The target is a DUF86 domain-containing protein from Flavobacterium: MSKSEIEYLRHIKQECEFILEHSKGLVEEAFYEDQVLKRAFTRCLEIIGEASKRVSLDFRLKYNSIPWKDMAGMRDKIIHHYEGVDYEIVWDTIQNRIPELDCQIELIIKEHK

The starting binder is a nanobody: EVQLLESGGGEVQPGGSLRLSCAASGFKFVLSTMSWYRQAPGKQREWVSVIKLDGSTEYAESVKGRFTISRDNAKNTLYLQMSSLRAEDTAVYYCAKEGERMGIRLKNKEEYWGQGTLVTVKP

The two are predicted to dock like this:
Amino acid sequence: MSKSEIEYLRHIKQECEFILEHSKGLVEEAFYEDQVLKRAFTRCLEIIGEASKRVSLDFRLKYNSIPWKDMAGMRDKIIHHYEGVDYEIVWDTIQNRIPELDCQIELIIKEHK
Amino acid sequence: EVQLLESGGGEVQPGGSLRLSCAASGFKFVLSTMSWYRQAPGKQREWVSVIKLDGSTEYAESVKGRFTISRDNAKNTLYLQMSSLRAEDTAVYYCAKEGERMGIRLKNKEEYWGQGTLVTVKP
Repeated sequence: MSKSEIEYLRHIKQECEFILEHSKGLVEEAFYEDQVLKRAFTRCLEIIGEASKRVSLDFRLKYNSIPWKDMAGMRDKIIHHYEGVDYEIVWDTIQNRIPELDCQIELIIKEHK
Repeated sequence: EVQLLESGGGEVQPGGSLRLSCAASGFKFVLSTMSWYRQAPGKQREWVSVIKLDGSTEYAESVKGRFTISRDNAKNTLYLQMSSLRAEDTAVYYCAKEGERMGIRLKNKEEYWGQGTLVTVKP
């Protein structure tokens, strides 16, 4: 059990929790109109990606149900060179993947207590 | 490699019961949302039920109150308890695991399926 790996997972968890807290009851149109929240959630996804890059290969192979490669490449997936951030992908990720990732990270952290 | 092996199908009279099992391997079962789907002859595959990581469950209206999804994480096994079966429940039933892809559009998200198990409810 690596102390540094759990620390990176806690960083990912913190970003997931922020997203979930501030997306409760949020409708898609309200998200697109909220310039602060759009930037905040985009930054949360970037931080998740950066933390994922710190997790060792051995740990990533052990927990290969976590989409480590997708997370590490998150910035490239959501940023268009000429058009800025693709907020449709941000919205889809927030609504459809973050809840599952949050649970997955929690289960892994509990396994290592 | 993800493997999903359904079993427990067969012929049953209307009003009868069956329990379907799905043995899972090649992934961390406890970290995966699991679902059942079914496909009747000549029809498109339809969603039946899901069990999420927090243990919560959801059902299609057509089966609500008659079917129960459950999982045994120690045995890496997903279950579907079916009761009060009717002719319209005749289908091949598939165990499904959602892909973990992230940062892609949902329409491009992969799903993994077993080979299915046939349930026939006699008219």

The site is mostly helical. Target P67, M74 and L101 offer a nonpolar surface to binder M102 in CDR3, while binder R101 forms a salt bridge with target D70, and binder R105 pairs with target D86 and E88. From CDR1 and CDR2, L31, T33 and L53 lie along the target helix that runs through E100, Q104 and I108.

Residues are numbered sequentially along each chain, not by an antibody scheme, and the target and starting binder each have an E100. All structures and binding changes here are computed predictions, not observations.

In the first round, F29V is predicted to leave the binder holding the target more tightly. Neither side chain at this CDR1 position keeps a contact with the target, but binder G26 gains a backbone hydrogen bond to target N64. The smaller residue may let the loop settle differently. F29V enters the working design, the best variant so far and the base for the next mutation.

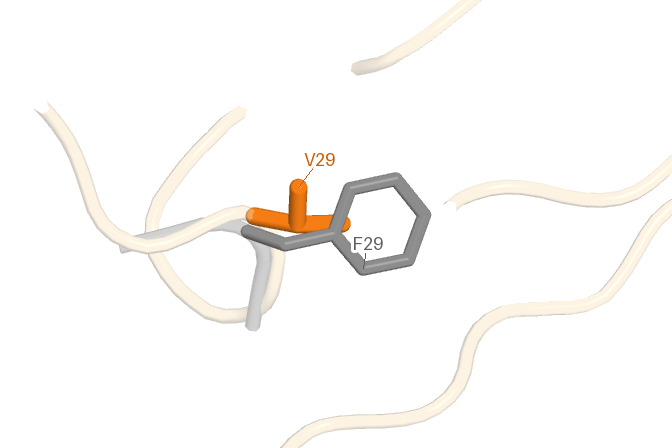
F29V, with no target residue near enough to draw; close-ups show the old side chain in gray, the new in orange and any target residues in blue. Throughout, dashed lines are the polar contacts of just the one model drawn; only those that persist from model to model count as bonds in the text.

The model suggests that R101N leaves affinity far lower than before. The binder's arginine rests against target D70 and pairs with its charge, despite the nearby positive target K77. Asparagine is shorter and neutral, so it presumably cannot replace that pairing, though the variant has no reliable pose to inspect. R101 stays.

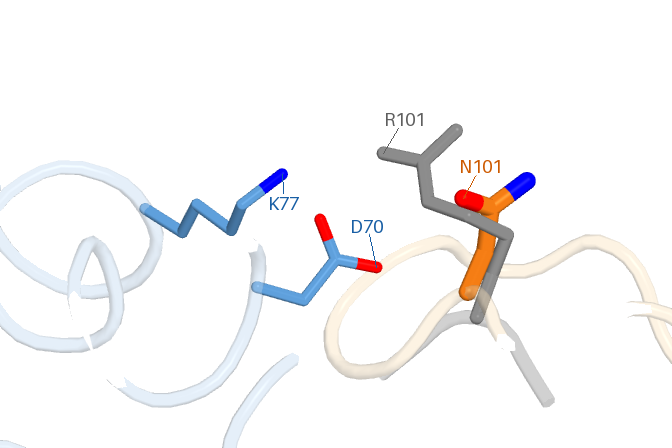
R101N beside target D70 and K77.

With M102F, predicted binding comes out weaker than for the working design. Methionine nestles among target P67, M74, T93, R97, I98 and L101, and its backbone hydrogen-bonds to target D70. The variant cannot be placed with confidence, but a broad, rigid ring may fit this space poorly. M102 is kept.

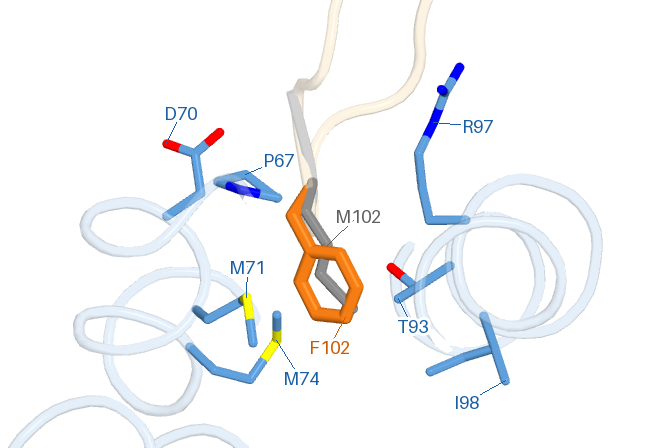
M102F among target P67, D70, M71, M74, T93, R97 and I98.

Our model suggests that R101E greatly hinders recognition of the target. The new geometry is uncertain, but a negative charge replaces the positive partner of target D70. Together with R101N, this points to the salt bridge mattering more than any repulsion from target K77. The arginine remains.

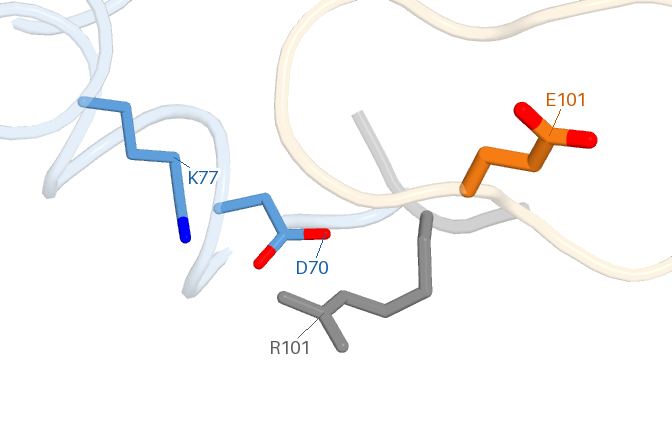
R101E, laid onto the working design's pose, with target D70 and K77.

The next mutation is L53V, and the predicted outcome is a large improvement in binding. In CDR2, valine touches the same target residues as leucine: E100, C103 and Q104. Elsewhere, binder K28 gains a salt bridge to target E111, and binder E98 no longer sits close to the like charge of target E100. A shorter side chain may let the binder seat better against the helix. The working design takes on L53V.

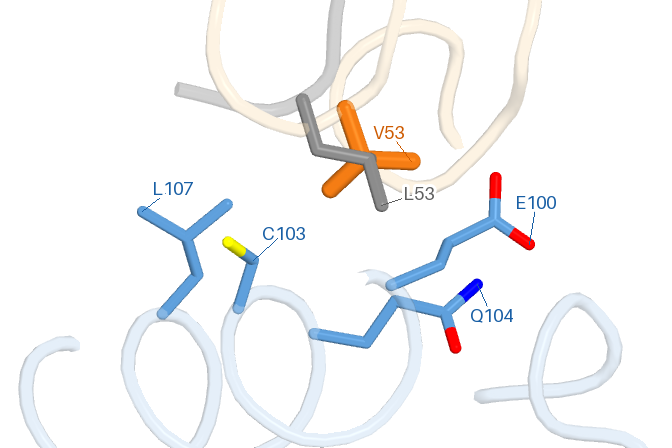
L53V against target E100, C103, Q104 and L107.

After S32R, the binder is predicted to bind more loosely. Serine in CDR1 hydrogen-bonds to target S65. Arginine bonds to that residue's backbone and forms a salt bridge with target E100, but it also approaches the positive target R97. Binder E98 pairs with that R97 while nearing target E100 again. Meanwhile binder K28 and L31 lose target Y63, and L31 also loses target I108. The lost packing and added repulsion plausibly outweigh the new salt bridges, and S32 stays.

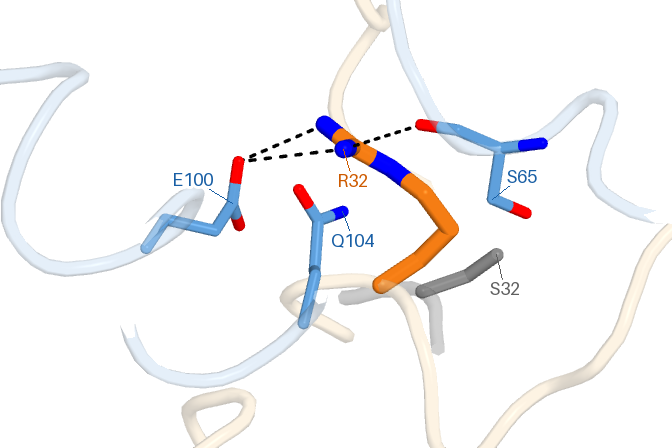
S32R with target S65, E100 and Q104.

D54L is predicted to leave the binder gripping the target less tightly. The CDR2 aspartate only grazes target C103, whereas leucine lies against target P99, E100 and C103, and binder V30 reaches target L107. However, binder K28 leaves target Y63, and binder T33 loses its hydrogen bond to target E100. The added bulk may shift CDR1, so that more local contact brings no net gain. D54 is retained.

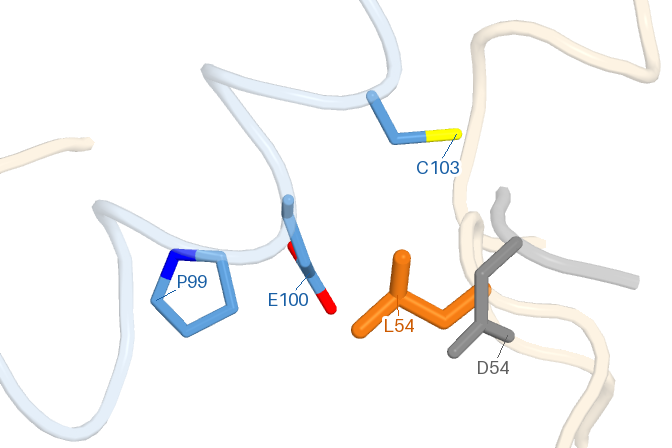
D54L beside target P99, E100 and C103.

The model suggests that V53F leaves affinity much lower than before. The ring still touches target E100 and C103, but trades target Q104 for P99. Binder L31 loses target Y63 and I108, and binder S32 loses its bond to target S65. A large residue here seems to lever CDR1 away from the surface. V53 stays.

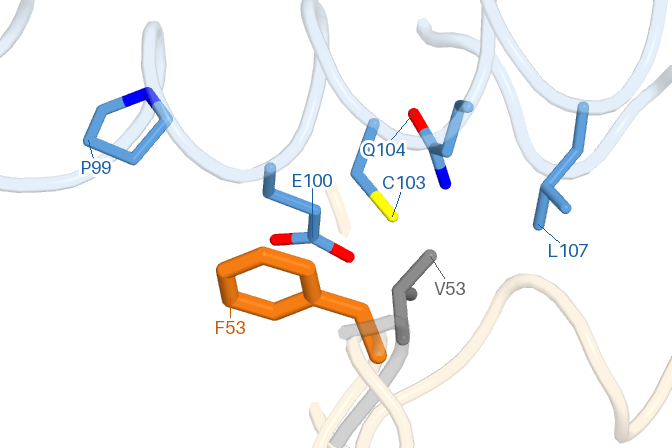
V53F against target P99, E100, C103, Q104 and L107.

With T33H, computed binding comes out weaker than for the working design. Threonine in CDR1 hydrogen-bonds to target E100, while histidine simply leans on it. The larger ring may be awkward to accommodate so close to the helix. The mutation is dropped.

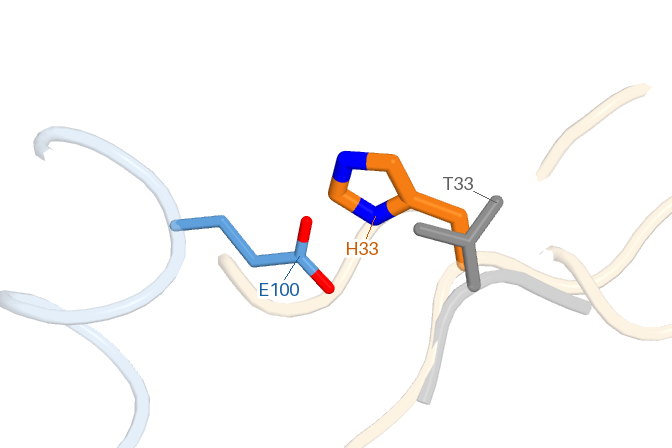
T33H beside target E100.

Our model suggests that E100M, in the binder's CDR3, enhances recognition of the target. The glutamate lies against target S65 and P67. Methionine keeps P67 and reaches target R97, E100 and L101, although binder M102 gives up target T93. A flexible, uncharged chain probably suits the proline, the leucine and the carbon stems of the charged residues, and it removes an acid from beside an acidic surface. E100M joins the working design.

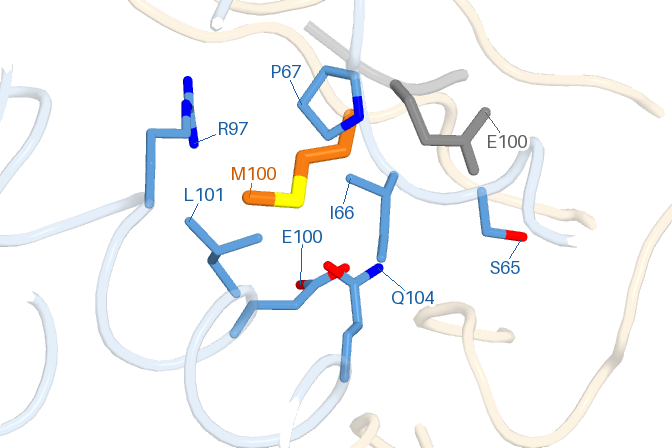
Binder E100M among target S65, I66, P67, R97, E100, L101 and Q104.

The next round brings G99I, and the modelled outcome is an improvement in binding. Neither residue makes a lasting contact with the target, and the only new feature is that binder E98 again lies near the like charge of target E100. The contacts therefore do not explain the gain, though replacing a flexible glycine might steady CDR3. G99I is carried forward.

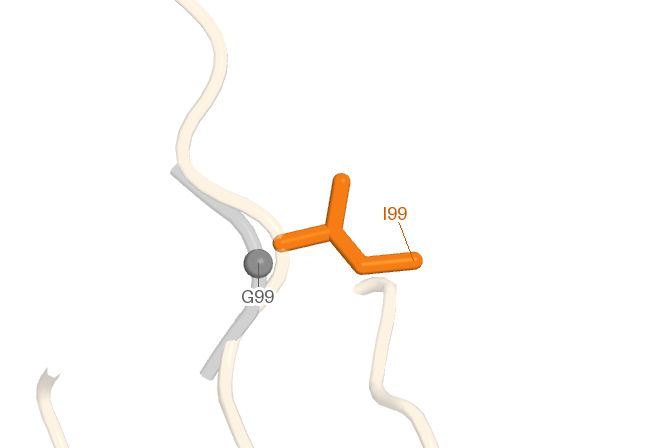
G99I, with no target residue close enough to draw.

After G26R, the binder is expected to bind about as before. This CDR1 position hydrogen-bonds to target N64 through its backbone, which arginine does just as glycine does. The long side chain adds no contact, and the working design keeps G26.

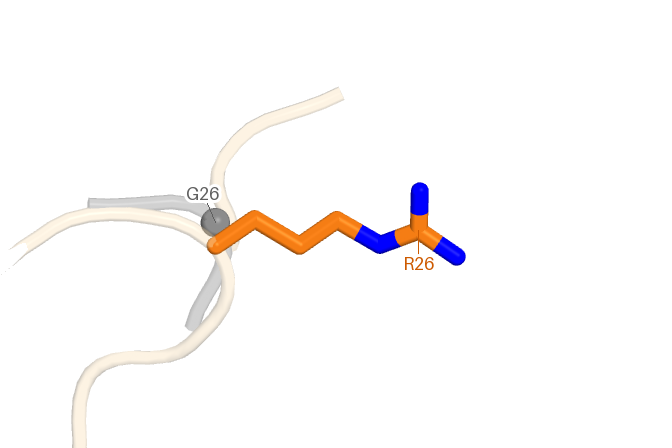
G26R, with no target residue within drawing range.

G26Q is predicted to leave the binder holding the target about as tightly. The backbone bond to target N64 persists, and the neutral amide finds no partner of its own. G26 stays.

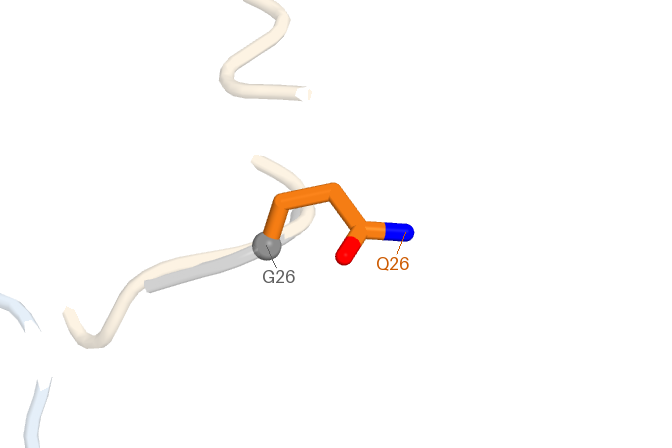
G26Q, with no target residue near enough to show.

The model suggests that T33A leaves affinity about where it was. Alanine gives up the hydrogen bond to target E100 and only brushes that residue. The bond thus appears to be worth little, perhaps because water can satisfy the glutamate instead, and bulk becomes the likelier reason for the T33H result. T33 is kept.

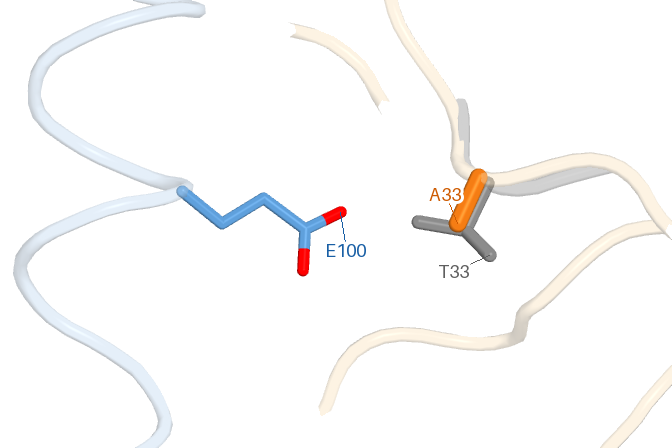
T33A beside target E100.

With M102I, predicted binding comes out about equal to that of the working design. Isoleucine preserves the contacts with target P67, M71, M74 and R97 and the backbone bond to target D70. It loses target L101 but adds packing against D70 and T93. This patch seems to accept either aliphatic chain more readily than phenylalanine. M102 remains.

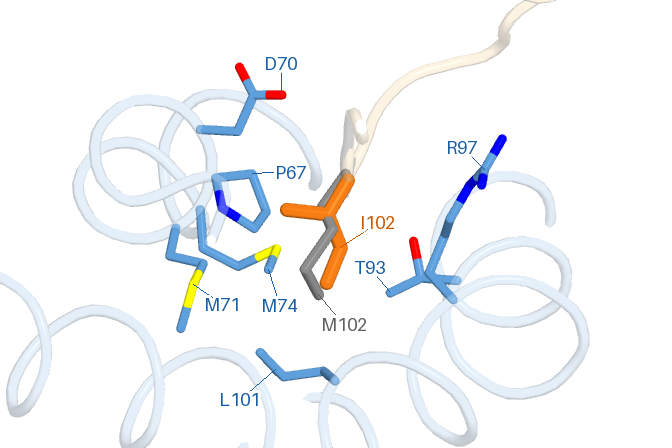
M102I among target P67, D70, M71, M74, T93, R97 and L101.

Our model suggests that V53L, a return to the starting residue, hinders recognition of the target. Leucine meets the same target E100, C103 and Q104, while binder T33 loses its bond to target E100. Given T33A, that loss is more likely a sign of altered seating than the cause of the decline. V53 stays.

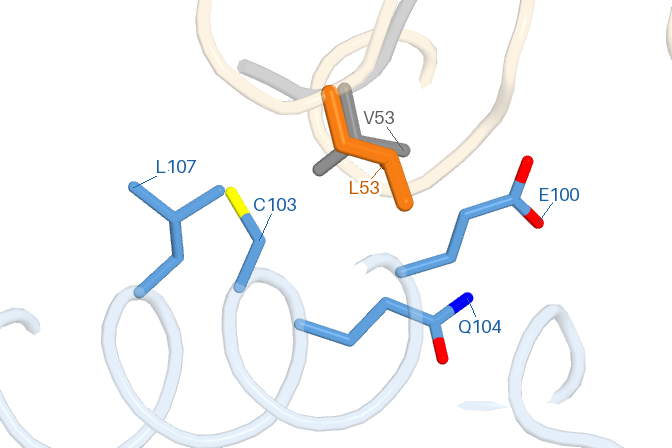
V53L against target E100, C103, Q104 and L107.

The binder next receives G26S, and the predicted outcome is essentially no change in binding. Like arginine and glutamine, serine keeps the backbone bond to target N64, which suggests that the side chain matters little here. G26 is retained.

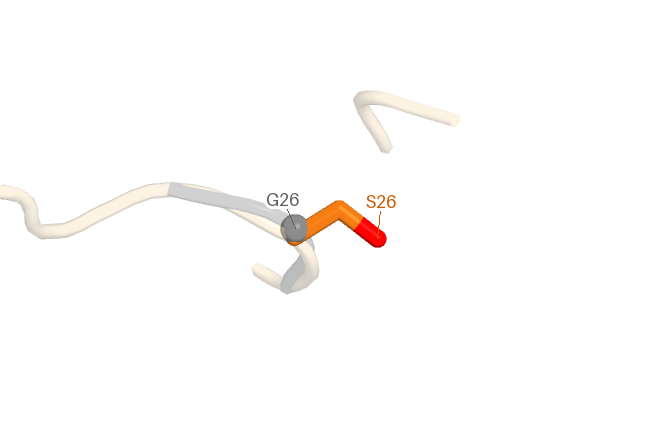
G26S, with no target residue close enough to appear.

The best design overall is F29V+L53V+G99I+E100M, predicted to bind far better than the start and with a confidently modelled interface: EVQLLESGGGEVQPGGSLRLSCAASGFKVVLSTMSWYRQAPGKQREWVSVIKVDGSTEYAESVKGRFTISRDNAKNTLYLQMSSLRAEDTAVYYCAKEIMRMGIRLKNKEEYWGQGTLVTVKP

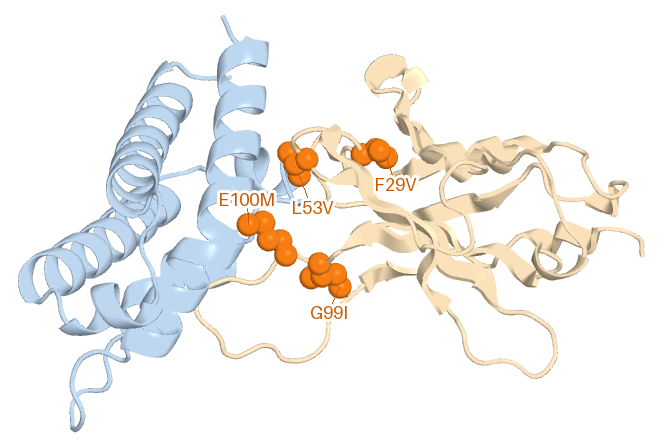
The whole final complex, with the target in pale blue, the binder in pale orange and the side chains that differ from the start as orange spheres.

Against this target, the predictions favor a CDR3 that combines aliphatic packing with positive charge. Binder M100 and either methionine or isoleucine at 102 cover the patch around target P67. Binder R101 pairs with target D70, and binder R105, never varied here, pairs with target D86 and E88. Along the target's E100 to I108 stretch, the predictions favor a compact valine at binder position 53, with binder L31 left resting on target Y63, Q104, L107 and I108 and binder S32 bonded to target S65. Binder V29 and I99 appear to help indirectly, while position 26 tolerates varied side chains and position 33 accepts threonine or alanine.

The predictions disfavor asparagine or glutamate at binder position 101, phenylalanine at 102, and extra bulk at 32, 33, 53 or 54, even where the larger side chain makes new contacts of its own.